The starting design is a nanobody (VHH) that sits against a helical, largely acidic face of its target, a zinc-finger protein from Actinomycetes.

Target sequence: MTEPTSLTPDAIERLTADTEPWLSCDDCFEQVDAAVEGLLGSSAPLAEPLRVHLNGCGACLEEARSLAALIADEQELTPTDAVARLDGELAR

Starting nanobody: QLQLVESGGGLVQAGGSLRLSCTASGSTYRMGWFRQGPGKEREFVAHINVRTGRTYYADSVKGRFTISRDNAKNTLYLQMNSLKSEDTAVYYCAANDNPYSLFDVWGKGTRVTVSS

A model of the two together, with the target as the first chain:
């Protein structure tokens, strides 16, 4: 009954269901600059794995908020407005 | 333990140029420059993501200052052009040695005085 050399539909579902790559904090670091710049500058939405990670990792969230505040001037935003935009995107 | 050593500060006339350097004793993730003028709070000047090379500037210095890094020497630079009297400050190099904190290691600072 088993098919050891092929994937059953159920096995495929388990392997692919909710399997967006888990981001490590290092993965987040690689992505966060471009993501925050895109969000603040052109309203580009965060990639879902990054949004999930930031909602679940306080350390990376604080880095992202600090980054948004630091670069707010480049985007003609106040630091408070920049952080609010990030928080609003994370709440989506 | 990560240490940062700044150099390059000095006296320069308005309109002049100066280059600051900061050598790091170990691996860094983000490096940047902050400054504190007389009677003012410390303010952000510029920073670089060491891994990606992405740079950021405060509006007050954009177009006049350039941050860069020599990876081989583990040294951060701030090229300051078109200096103004309001650029007078102690300039601090800052960095982090982990990806989860911004700027938790600081140098002792180097003084820049811009005279008219």

Every structure and binding outcome here is predicted in silico, and none is measured. Numbering runs sequentially along each chain rather than following an antibody scheme.

The binder's Y29, R30, N49, R51 and P99 gather around target F29. Binder arginines form salt bridges to the target's acids: R30 to D33 and E63, R51 to E30, and R54 to E37. Binder Y56 spans the helices carrying target D33 and I71, while binder F44, L102 and F103 cover target L70. Each design below is compared with the parent sequence, meaning the best one up to that point.

P99V changes a CDR3 proline that rests against target F29. The mutation leaves the nanobody an equally good binder in the prediction. Valine keeps the same contact, although binder Y56 loses touch with target E74. Either small nonpolar side chain seems able to do this job, and the parent sequence keeps P99.

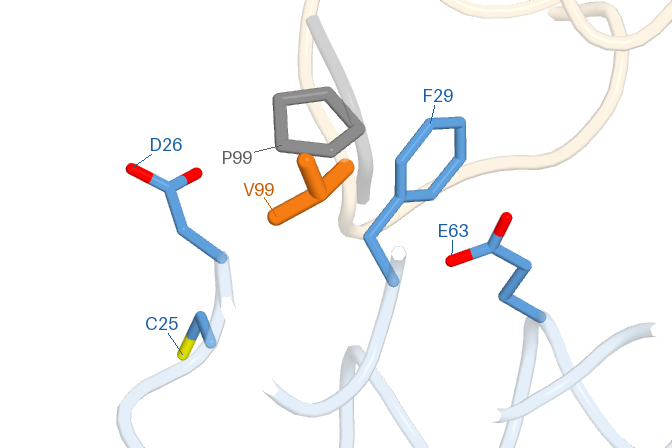
P99V beside target C25, D26, F29 and E63, with the old side chain in gray, the new one in orange and target residues in blue. Dashes in these pictures mark polar contacts in a single prediction; some don't hold up in repeat predictions, and the text doesn't count them.

Y29H replaces a CDR1 tyrosine that also leans on target F29. For this variant, predicted affinity rises relative to the parent sequence. Histidine still meets target F29. Elsewhere, binder Y100 picks up target F29 and binder L102 picks up target L67, while binder F103 leaves target L70. The smaller ring may let CDR3 settle differently. Y29H is carried forward.

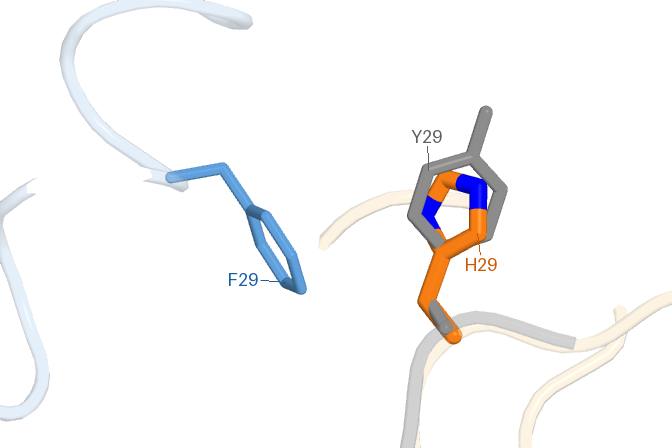
Y29H next to target F29.

R30T removes the neighboring CDR1 arginine, which lies along target F29 and pairs with target D33 and E63. The prediction: a far worse binder. The variant cannot be placed on the target with confidence, so there are no new contacts to read. Threonine is short and uncharged, and presumably cannot replace the salt bridges.

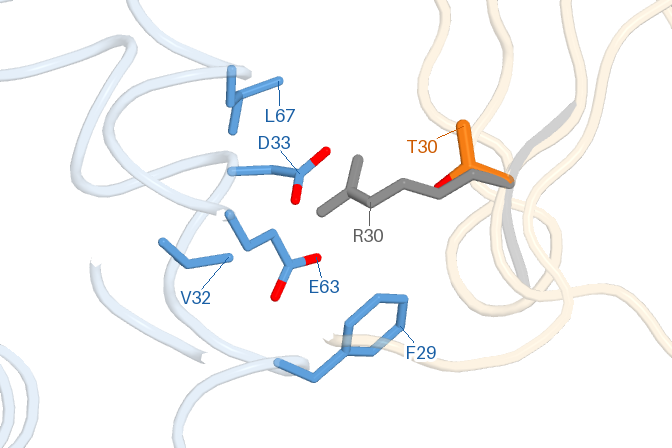
R30T laid onto the parent's pose, with target F29, D33 and E63.

R30N puts a polar amide in place of the same salt-bridging arginine. This is predicted to leave the nanobody a much weaker binder, with no reliable binding mode. Asparagine can donate hydrogen bonds, but it has no charge and probably too little reach to link the target's acids.

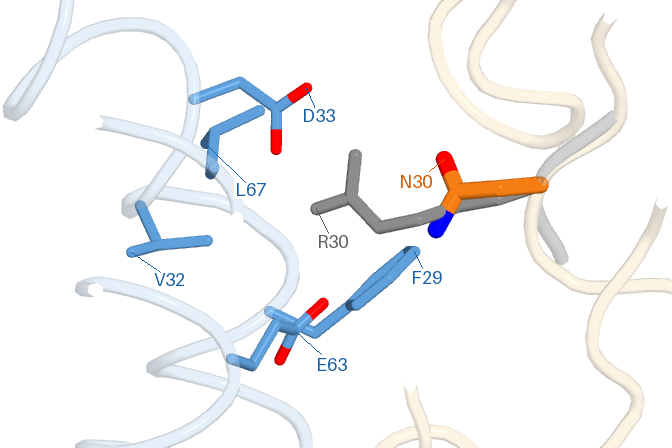
R30N superimposed on the parent's pose, near target F29, D33 and E63.

R30H offers an imidazole ring where arginine meets target F29, D33 and E63. Computed affinity falls steeply, and the pose is again uncertain. Histidine is mostly uncharged at neutral pH, so it is likely a poor partner for these carboxylates. The parent sequence keeps R30.

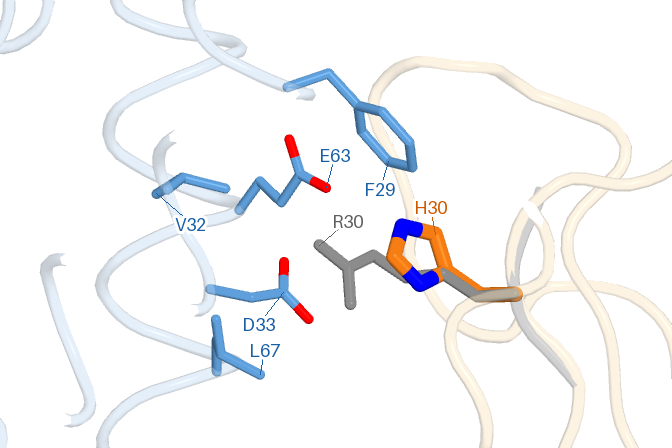
R30H placed in the parent's pose, among target F29, V32, D33, E63 and L67.

L102Y enlarges a CDR3 leucine that lies against target S66, L67 and L70. The modelled result: a worse binder. Tyrosine retains those neighbors and adds target E63, while binder Y100 loses target F29. Touching more of the target need not mean fitting it better, and the bulky ring may nudge the loop out of place. L102 stays.

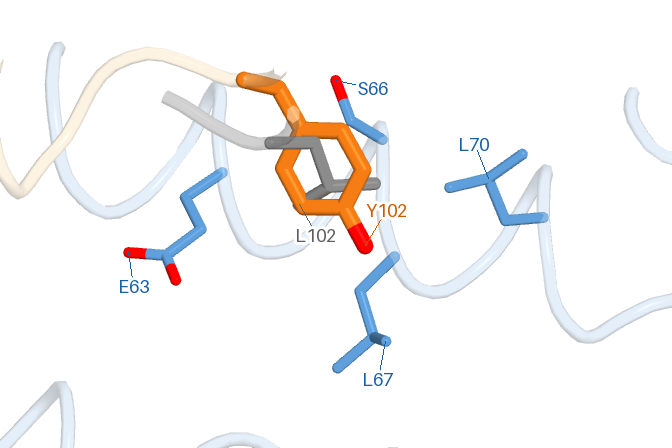
L102Y against target E63, S66, L67 and L70.

R30K keeps the positive charge of the arginine that bridges target D33 and E63. It leaves the nanobody a far weaker predicted binder, without a dependable pose. Charge alone is apparently insufficient. Arginine's flat guanidinium donates hydrogen bonds across a wide span, which lysine's compact amine probably cannot match.

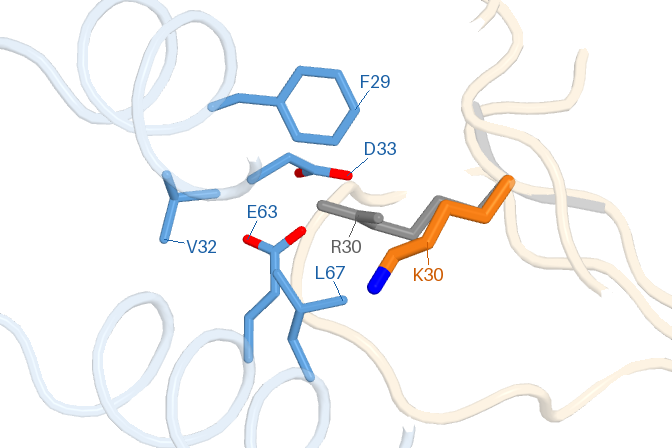
R30K overlaid on the parent's pose, with target F29, D33 and E63.

R30L substitutes a purely hydrophobic side chain for the arginine that both covers target F29 and pairs with the nearby acids. Expected affinity drops sharply, and no trustworthy complex emerges. Whatever packing leucine might offer, it seems unable to make up for the polar interactions. R30 remains.

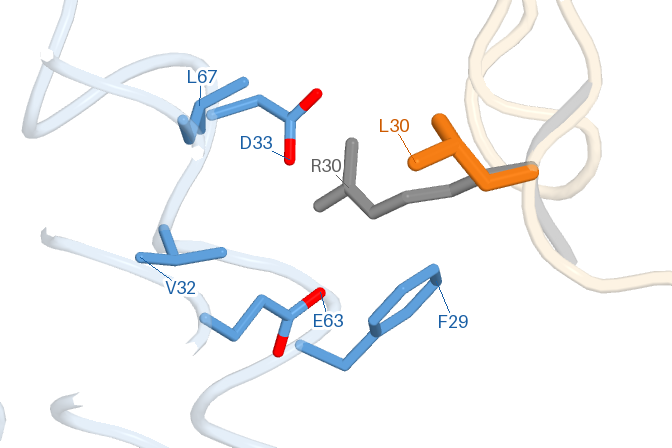
R30L set onto the parent's pose, beside target F29, D33, E63 and L67.

R54H alters a CDR2 arginine that touches target D33 and A34 and forms a salt bridge with target E37. The prediction: a better binder. Histidine preserves the packing and hydrogen-bonds to E37 instead. Binder R30 gains target L67, and binder Y100 trades target F29 for A59. A compact ring may satisfy this site at a lower cost in flexibility than a long arginine. R54H joins Y29H in the parent sequence.

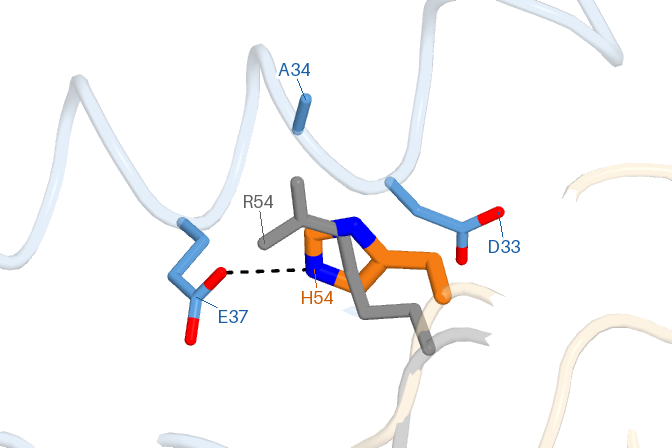
R54H with target D33, A34 and E37.

L102F puts a phenyl ring in place of the leucine on target S66, L67 and L70. The mutation leaves a weaker binder in the model. Like tyrosine, phenylalanine keeps those contacts and extends to target E63, and this time binder R30 loses target L67. Since both aromatics do worse, the likely problem is the ring's size or shape rather than tyrosine's hydroxyl. Leucine is retained.

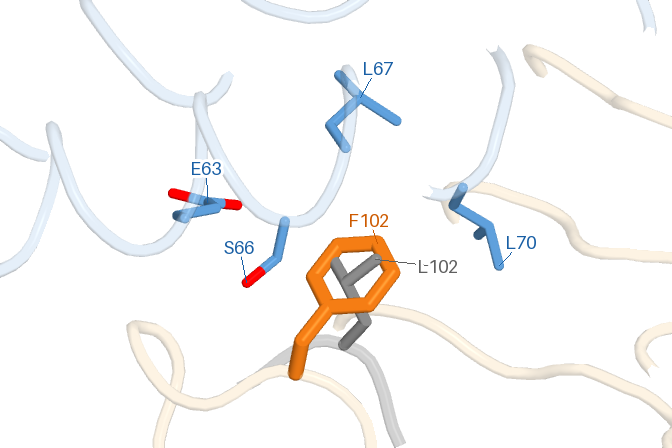
L102F alongside target E63, S66, L67 and L70.

H54Y swaps out the new histidine, which sits on target D33 and A34 and hydrogen-bonds to target E37. Predicted affinity stays about level with the parent sequence. Tyrosine reproduces these interactions, suggesting that either ring can supply the packing and the hydrogen bond. The parent sequence keeps H54.

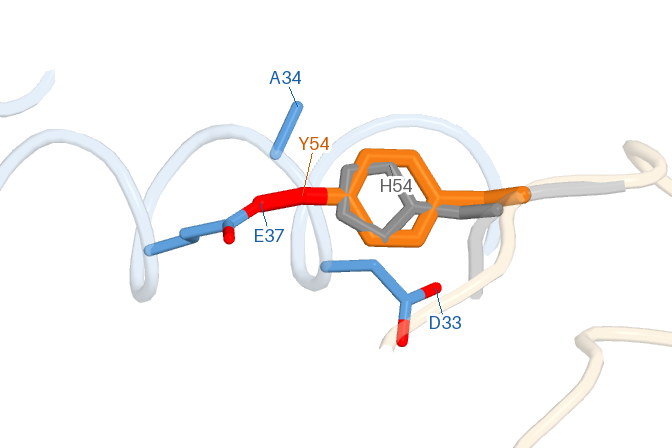
H54Y near target D33, A34 and E37.

R30I introduces a branched hydrophobe for the arginine, which now touches target L67 as well as F29, D33 and E63. The computed outcome: a far worse binder. Its position on the target is unresolved. Even with nonpolar neighbors available, the site appears to depend on arginine's salt bridges, and the mutation is dropped.

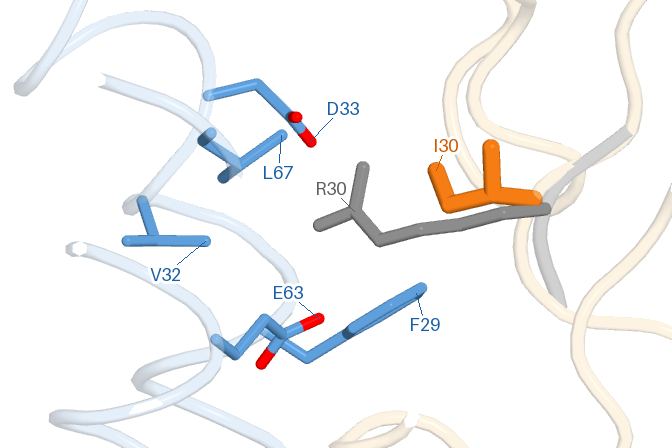
R30I mapped onto the parent's pose, with target F29, D33, E63 and L67.

Y56W changes the tyrosine just past CDR2, which hydrogen-bonds to the side chain and backbone of target D33 and nestles among target D33, E37, L67 and I71. This leaves the nanobody a much weaker binder by prediction. Tryptophan still meets D33, L67 and I71 but loses the hydrogen bonds and the E37 contact, and binder R30 slips off target L67. The indole may be too large for the space between the helices. The parent sequence is unchanged.

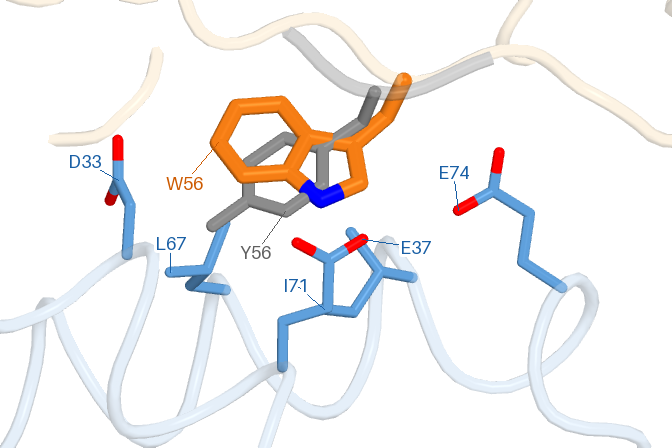
Y56W among target D33, E37, L67, I71 and E74.

Y100W enlarges the CDR3 tyrosine lying over target C25, A59 and C60. For this variant, modelled affinity falls. Tryptophan holds on to C25 and A59 but not C60, and binder R30 again loses target L67. The single ring probably matches this patch of small residues better, so Y100 stays.

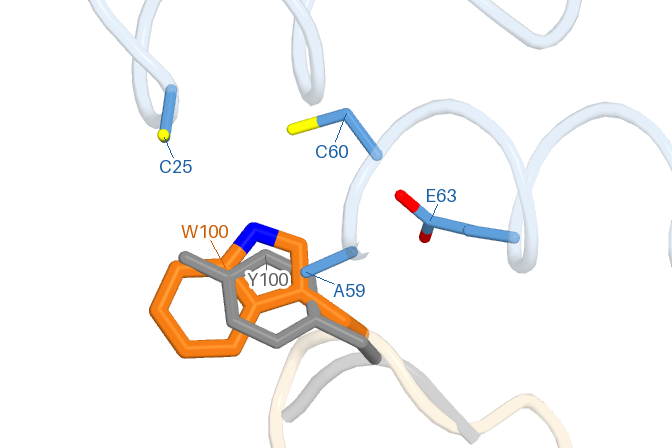
Y100W beside target C25, A59, C60 and E63.

H54N puts a small amide where histidine contacts target D33, A34 and E37. The prediction: a worse binder. Asparagine touches only D33. Binder Y57 and D59 gain backbone hydrogen bonds with target E74 and D73 respectively, but binder R30 and L102 both lose target L67. Arginine, histidine and tyrosine all reach target A34 and E37 from this position, and asparagine is probably too short. H54 is kept.

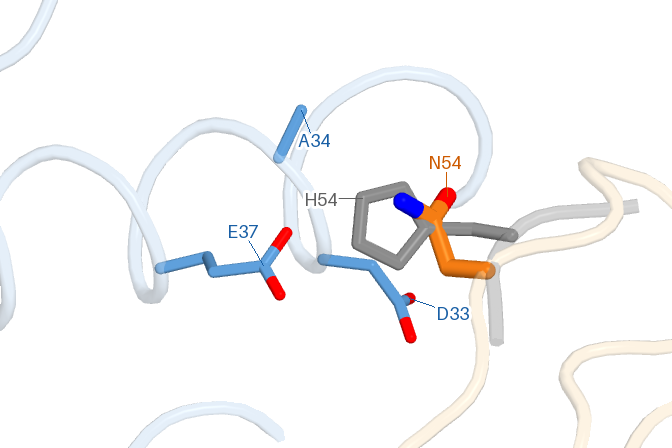
H54N facing target D33, A34 and E37.

F103L trims a CDR3 phenylalanine whose contact with target L70 comes and goes between models but is present in this comparison. The mutation is predicted to leave a far weaker binder. Leucine makes no consistent contact with the target, and binder R30 and L102 both come away from target L67. The direct contact hardly explains so large a loss, so the ring may also brace the loop. F103 remains.

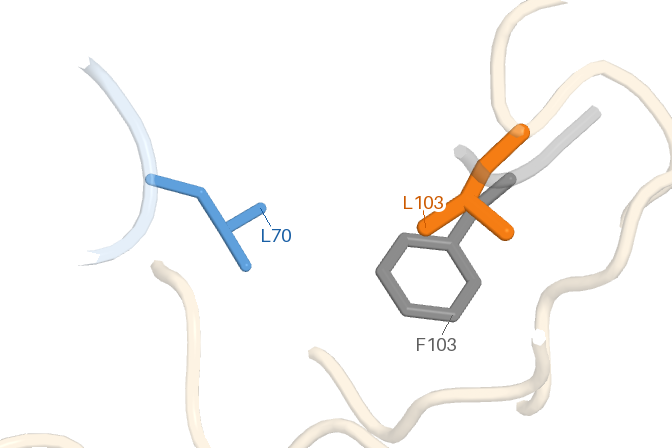
F103L next to target L70.

Y56F removes the hydroxyl from the tyrosine that hydrogen-bonds to target D33 and lies against target D33, E37, L67 and I71. Predicted affinity rises greatly over the parent sequence. Phenylalanine keeps the packing with D33, E37 and I71 while giving up the hydrogen bonds and L67, so the contacts alone do not explain the gain. Possibly burying the hydroxyl costs more than its bonds repay, given that binder R30 already pairs with target D33. Phenylalanine would avoid that cost without tryptophan's bulk. Y56F is carried forward.

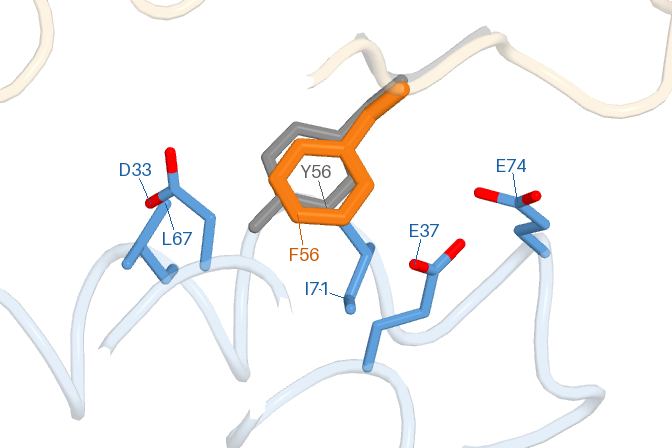
Y56F surrounded by target D33, E37, L67, I71 and E74.

F56A cuts that ring, seated on target D33, E37 and I71, back to a methyl group. The expected result: a worse binder. Alanine only grazes target I71 and E74. Binder N49, H54 and F103 gain packing against target D33, E37 and L70 respectively, but this apparently does not compensate for the space left empty. F56 stays.

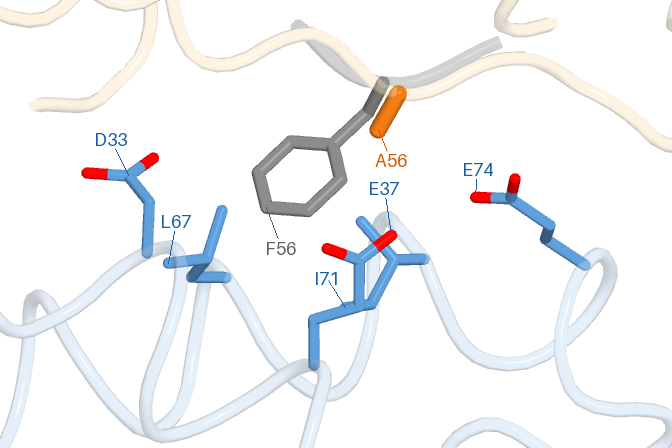
F56A with target D33, E37, L67, I71 and E74.

The best design overall carries Y29H, R54H and Y56F. It is predicted to bind far better than the starting nanobody, and its interface is modelled with confidence.

Final sequence: QLQLVESGGGLVQAGGSLRLSCTASGSTHRMGWFRQGPGKEREFVAHINVRTGHTFYADSVKGRFTISRDNAKNTLYLQMNSLKSEDTAVYYCAANDNPYSLFDVWGKGTRVTVSS

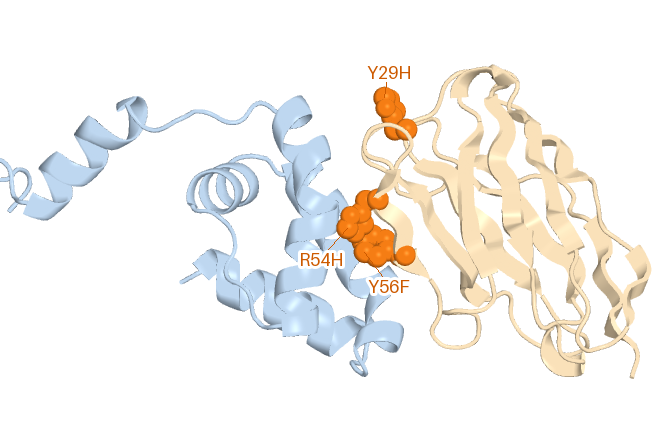
The whole final complex, with the target in pale blue, the binder in pale orange, and the side chains from Y29H, R54H and Y56F as orange spheres.

Against this target, the predictions favor an interface built around arginine at binder position 30, lying across target F29 and L67 and bridging target D33 and E63. Every replacement tried does far worse, including lysine. Around it, the final model has binder N49 hydrogen-bonding to target D33, R51 pairing with target D26 and E30, and K62 pairing with target E74, though no mutation tests those positions.

The acidic surface does not call for positive or polar groups everywhere. At binder position 54, the predictions prefer a ring that can hydrogen-bond to target E37, either histidine or tyrosine, over arginine or asparagine. At binder position 56 they prefer a plain phenyl ring to tyrosine, tryptophan or alanine, and at 29 they prefer histidine to tyrosine.

In the binder's CDR3, they favor tyrosine at 100 over the target's C25, A59 and C60, leucine at 102 along its S66, L67 and L70, and phenylalanine at 103, while 99 accepts proline or valine. The modelled fit is sensitive to size in both directions, so the changes to avoid are tryptophan at binder positions 56 and 100, aromatics at 102, and loss of the ring at 54, 56 or 103.